Interviewer: The target is KorA, a subunit of 2-oxoglutarate synthase, and the sequence considered is: MRLPEGTYFLQGNEACAEGAIVAGLRFFAGYPITPSTEIAERLALRLPEEGGIFIQMEDEIASISAVIGASWVGAKAMTATSGPGFSLMQESIGYAAMTETPLVIVDVMRGGPSTGLPTLPSQGDVMQAKFGSHGDYEIIALAPATVQDMFDMTIQAFNLSEEYRVPVIILSDAEVGHMRGKVKVPEKLEVNNRKIRTDKVWHDGFAYGESLVPNFPVFGRGFRVHVTGLSHDIAGYPRNDPEVHQELVMRLSEKILKNRDRICSTQIFNENAERFIVAYGSPALAAREVIRSNGSIGLLQLKTIWPTPEKQIMEIARQAAEIIVLEMNLGQIYREIQRIACTAGCAKVRLFSKLGGEVHTPREIAMFLKGG

The starting design is a minibinder of 67 residues: DEGRIVARYRSPKGTLTVRATRDDIELIRDNDEPLDLEEIFAYALMTSLAMEALFSGEDDETFEFDD

Where do the two meet?

Designer: The structures are computer models, and every effect on binding is predicted by scoring them rather than measured. The binder's helix lies across a largely nonpolar patch that includes target Phe27, Ile53 and the helical stretch from Ala62 to Val73. Alongside it, the binder's third strand pairs with the target strand running from Arg224 to Val227.

Interviewer: With the starting binder as the working design, what does Leu45Arg/Glu52Ala do?

Designer: It is predicted to be neutral and is not kept. In the binder's helix, Leu45 rests against target Met57, while Glu52 sits near the like charges of target Glu58 and Asp59. Neither replacement makes a lasting contact. Relief from repulsion may offset the lost packing, or both changes may simply matter little.

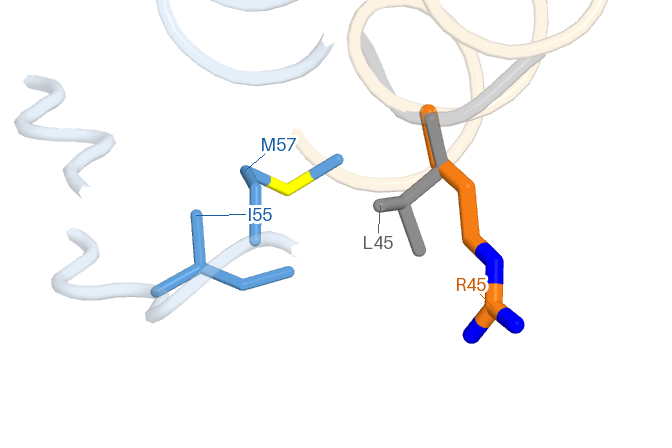
Binder Leu45Arg is shown with target Ile55 and Met57, the old side chain in gray, the new one in orange and the target residues in blue. These views use one predicted model apiece and draw its polar contacts as dashes; some don't hold up in repeat predictions, and the text doesn't count them.

Interviewer: What about Tyr43Arg?

Designer: That mutant scores below the working design. Tyr43, on the binder's helix, lies against target Val73 and Phe219. With arginine there is no reliable model of the complex, so I can only infer that these nonpolar neighbours suit an aromatic ring better than a charge.

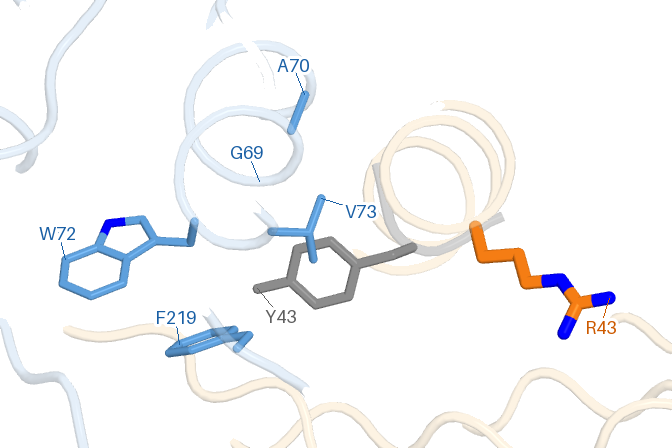
Binder Tyr43Arg is overlaid on the working design's pose, near target Trp72, Val73 and Phe219.

Interviewer: And Ile40Arg?

Designer: Predicted affinity is lower. The binder's helix places Ile40 against target Ile53 and Val73, a good chemical match for a branched hydrocarbon. The mutant's placement is uncertain, but arginine would probably have to shed water there with little in return.

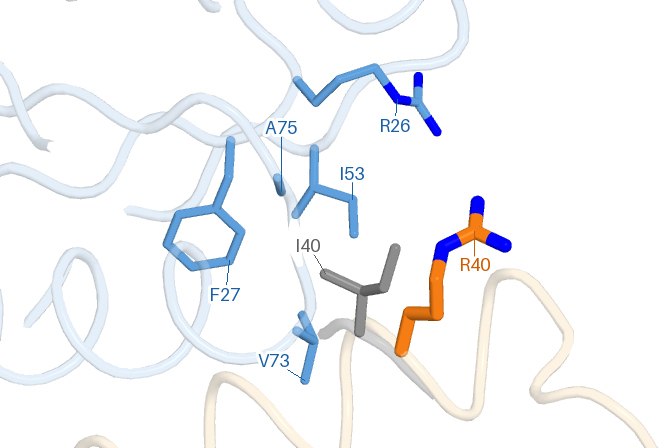
Binder Ile40Arg appears among target Phe27, Ile53, Val73 and Ala75.

Interviewer: How does Ala44Tyr fare?

Designer: It ranks lower. Binder Ala44 points its methyl group from the helix toward target Phe27, Ala66 and Ala70. No dependable arrangement emerges for tyrosine. Alanines facing each other let helices approach closely, so a large ring likely lacks room.

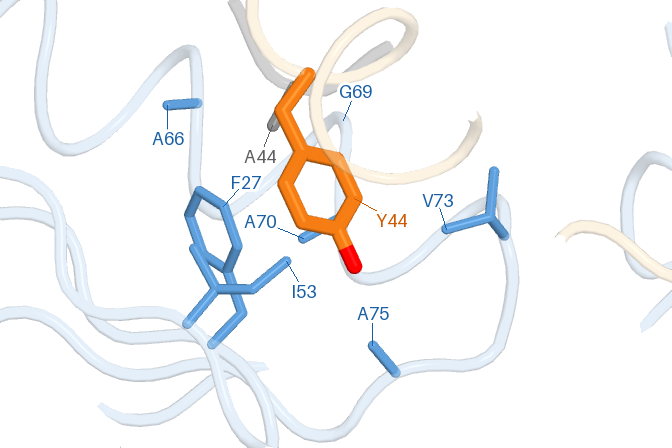
Binder Ala44Tyr is drawn with target Phe27, Ala66, Gly69 and Ala70.

Interviewer: What happens with Asp23Asn/Ala44Leu?

Designer: The pair is predicted to be deleterious. Asp23, in a binder loop, hydrogen-bonds through its backbone to target Thr228 and touches Leu230. Asparagine could in principle keep that bond, whereas leucine may crowd the space around binder position 44. The mutant's contacts are unresolved, however, and neither substitution can be blamed alone.

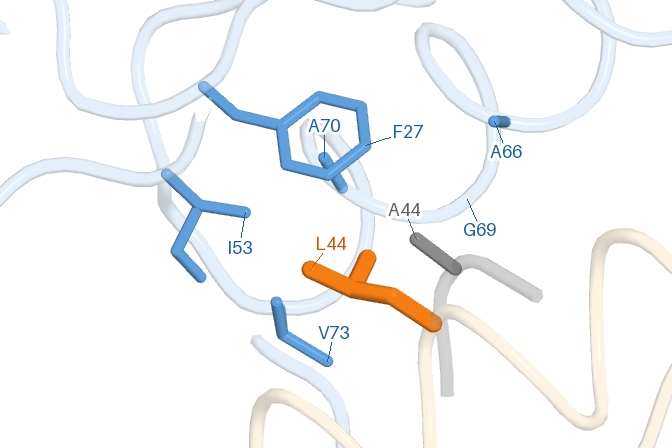
The binder's Ala44Leu substitution is shown beside target Phe27, Ala66 and Ala70.

Interviewer: How about Ile25Ala/Glu33Arg?

Designer: It is inferior by the score. Ile25, in the binder's third strand, shares a backbone hydrogen bond with target Val227, while binder loop residue Glu33 only grazes target Gly220. The mutant cannot be placed with confidence. Alanine favors strands less than isoleucine does and may loosen the pairing, though the charge reversal could also contribute.

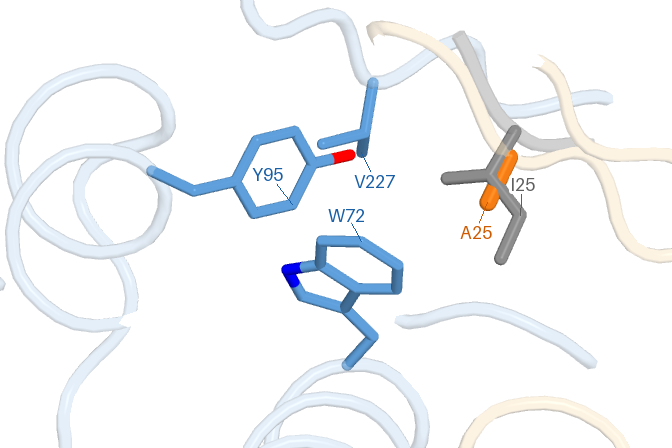
Binder Ile25Ala is pictured with target Trp72, Tyr95 and Val227.

Interviewer: What does Leu27Val give?

Designer: A lower predicted affinity. Leu27 reaches from the binder's third strand to target Phe219. Valine suits strands well but is shorter, so it may fail to span that gap. That remains an inference, since the mutant has no trustworthy bound structure.

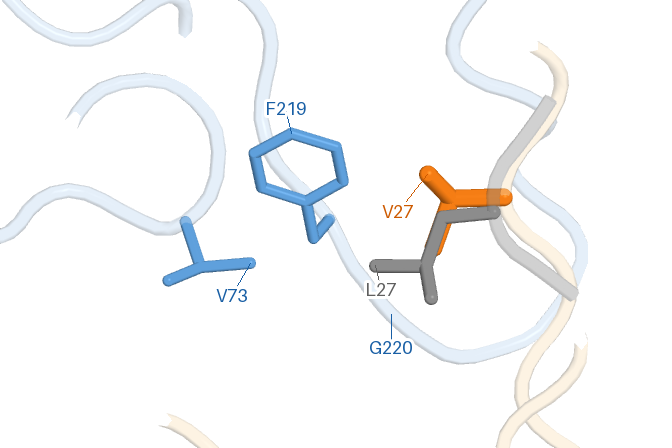
Binder Leu27Val is seen alongside target Val73, Phe219 and Gly220.

Interviewer: And Phe41Pro/Ala44Val?

Designer: This mutant ranks lower than the working design. Binder Phe41 covers target Ile53 and Ile55. Proline removes that ring and lacks the backbone hydrogen that helps hold a helix together, while valine adds bulk facing target Ala66 and Ala70. Either could be responsible, and the model settles on no clear arrangement.

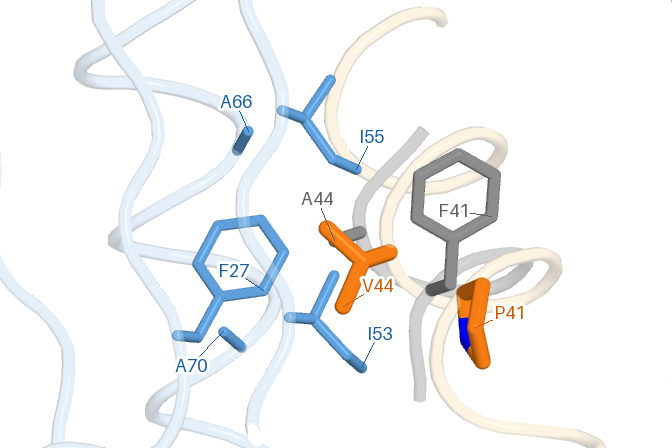
Binder Phe41Pro/Ala44Val is displayed with target Phe27, Ile53, Ile55, Ala66 and Ala70.

Interviewer: Where does Leu35Lys/Ala44Leu come out?

Designer: It scores below the working design. Leu35, in the binder loop before the helix, leans on target Val73, a less natural partner for charged lysine. The new contacts are uncertain. Every mutant so far that enlarges binder Ala44 ranks lower, which fits a tight space, although only tyrosine is tested alone.

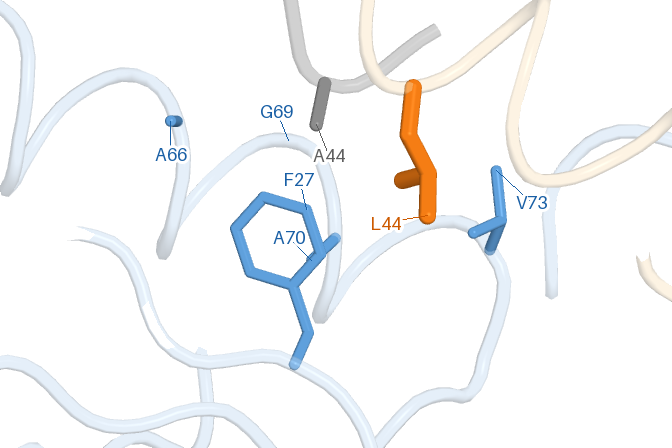
Binder Ala44Leu is viewed with target Phe27, Ala66, Gly69, Ala70 and Val73.

Interviewer: What is the prediction for Asp24Pro/Ile25Glu?

Designer: It is predicted to be deleterious. Binder Asp24 hydrogen-bonds to target His226 and lies against both it and Thr228, next to the backbone link between binder Ile25 and target Val227. Proline may distort this strand, and glutamate puts a charge in place of a hydrocarbon. No convincing complex is found, and the two effects cannot be separated.

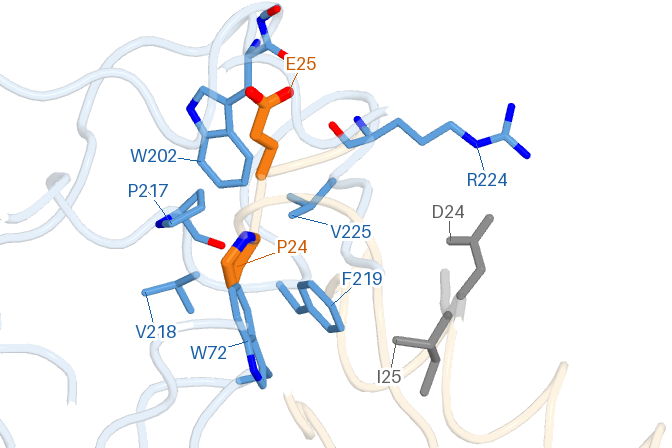
Binder Asp24Pro/Ile25Glu is overlaid on the working design's pose, with target residues including Trp72, Phe219, Arg224 and Val225.

Interviewer: What about Arg29Lys/Leu37Ala?

Designer: It ranks higher and becomes the working design. On the binder's third strand, Arg29 touches target Gly220, whereas Lys29 lies against Phe219, whose ring may suit lysine's hydrocarbon stem. On the binder's helix, Leu37 contacts target Gly51 and Ile53, and alanine keeps only Ile53. Binder Phe55 also loses its packing against target Glu91. These contacts do not clearly explain the gain, and the credit belongs to the pair.

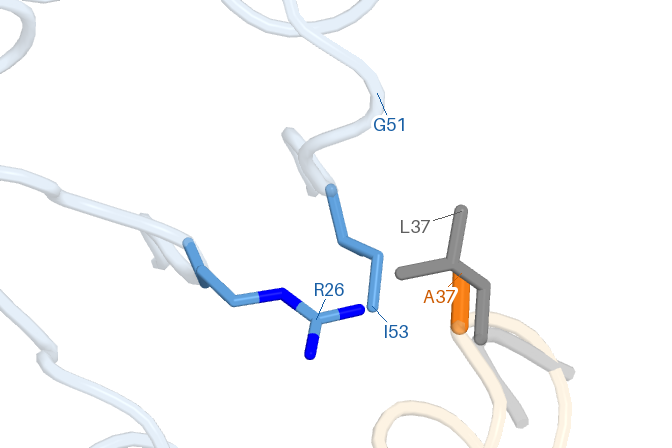
Binder Leu37Ala is shown next to target Arg26, Gly51 and Ile53.

Interviewer: How does Phe55Arg compare with that design?

Designer: Its predicted affinity is far higher, so it joins the working design. Phe55, on the binder's helix, merely brushes target Glu91. Arginine instead lies along target Ile61 and hydrogen-bonds to Ser65. Elsewhere, binder Met51 gains contact with target Trp72, and binder Glu52 is no longer close to target Asp59. The site seems to suit a long stem with a polar tip, and reduced repulsion may help. No salt bridge to target Glu91 appears.

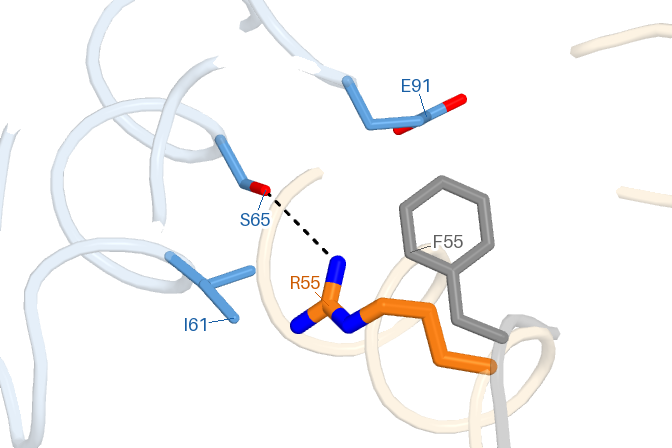
Binder Phe55Arg is drawn with target Ile61, Ser65 and Glu91.

Interviewer: And Asp24Gly?

Designer: It is inferior by the score, so aspartate stays. Glycine loses the hydrogen bond to target His226 and only skims that residue, Val227 and Thr228. Binder Ser48 also loses its hydrogen bond to the backbone of target Ala62 and its contact with Ala66. Binder Met51 trades target Trp72 for Ile68, and binder Asp23 picks up target Pro238. Changes this widespread suggest that the aspartate helps seat both strand and helix.

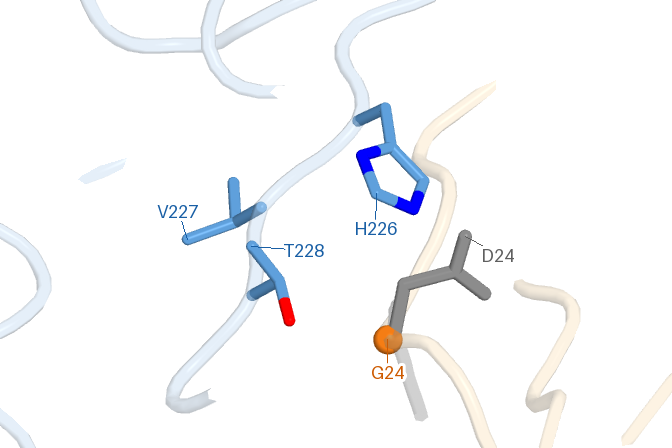
Binder Asp24Gly appears beside target His226, Val227 and Thr228.

Interviewer: What does Ile28Glu/Thr47Val do?

Designer: It scores about level with the working design, which stays unchanged. Ile28, on the binder's third strand, rests on target Arg224. Glutamate makes only glancing contact with that residue and Phe219, forming no salt bridge despite its charge. On the binder's helix, valine meets target Gly69 and Trp72 just as threonine does, consistent with their similar shapes.

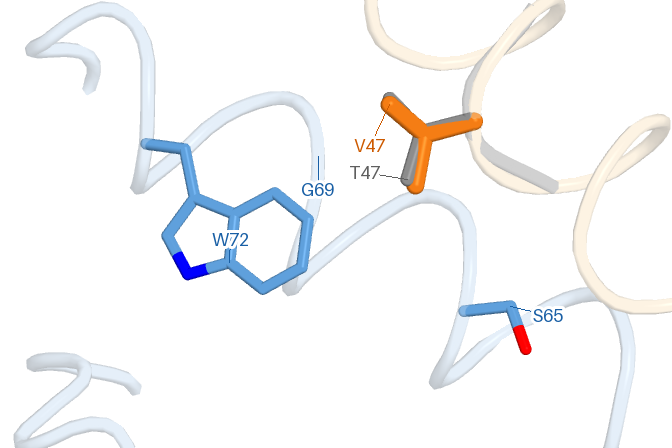
Binder Thr47Val is pictured with target Ser65, Gly69 and Trp72.

Interviewer: Which design ranks highest overall?

Designer: The one carrying Arg29Lys/Leu37Ala/Phe55Arg, which scores far above the start and has a confidently predicted interface. Its sequence is: DEGRIVARYRSPKGTLTVRATRDDIELIKDNDEPLDAEEIFAYALMTSLAMEALRSGEDDETFEFDD

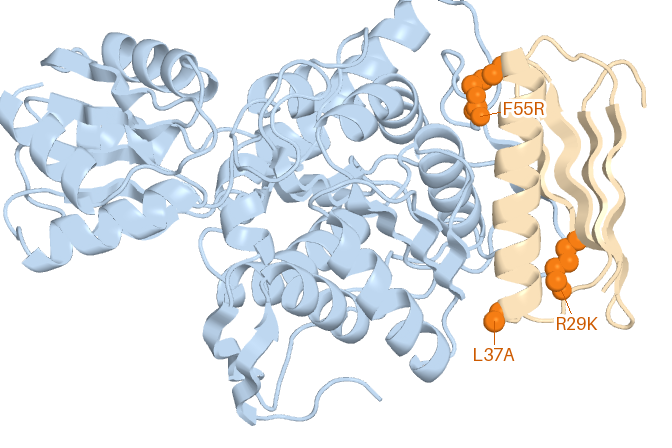
The whole final complex is shown with the target in pale blue, the binder in pale orange and the side chains that differ from the start as orange spheres.

Interviewer: So what does this target want from a binder?

Designer: The predictions favor a helix with a closely fitted nonpolar face. On the binder, that means Ile40 and the ring of Tyr43 against target Val73 and its neighbours, with small Ala44 facing target Ala66 and Ala70. Binder Leu35 and Phe41 probably contribute too, though they change only in pairs. The clearest gain comes from arginine at binder position 55, packing against target Ile61 while hydrogen-bonding to Ser65. Binder Lys29 and Ala37 are favored together.

They also favor an intact binder strand, with Asp24 bonding to target His226, Ile25 pairing with target Val227, and Leu27 reaching target Trp72 and Phe219. Binder positions 45 and 52, and likewise 28 and 47, tolerate the paired substitutions tried. What the predictions discourage in the binder is arginine at 40 or 43, bulk at 44, a shorter side chain at 27, glycine at 24 and, less certainly, proline within the contacting strand or helix.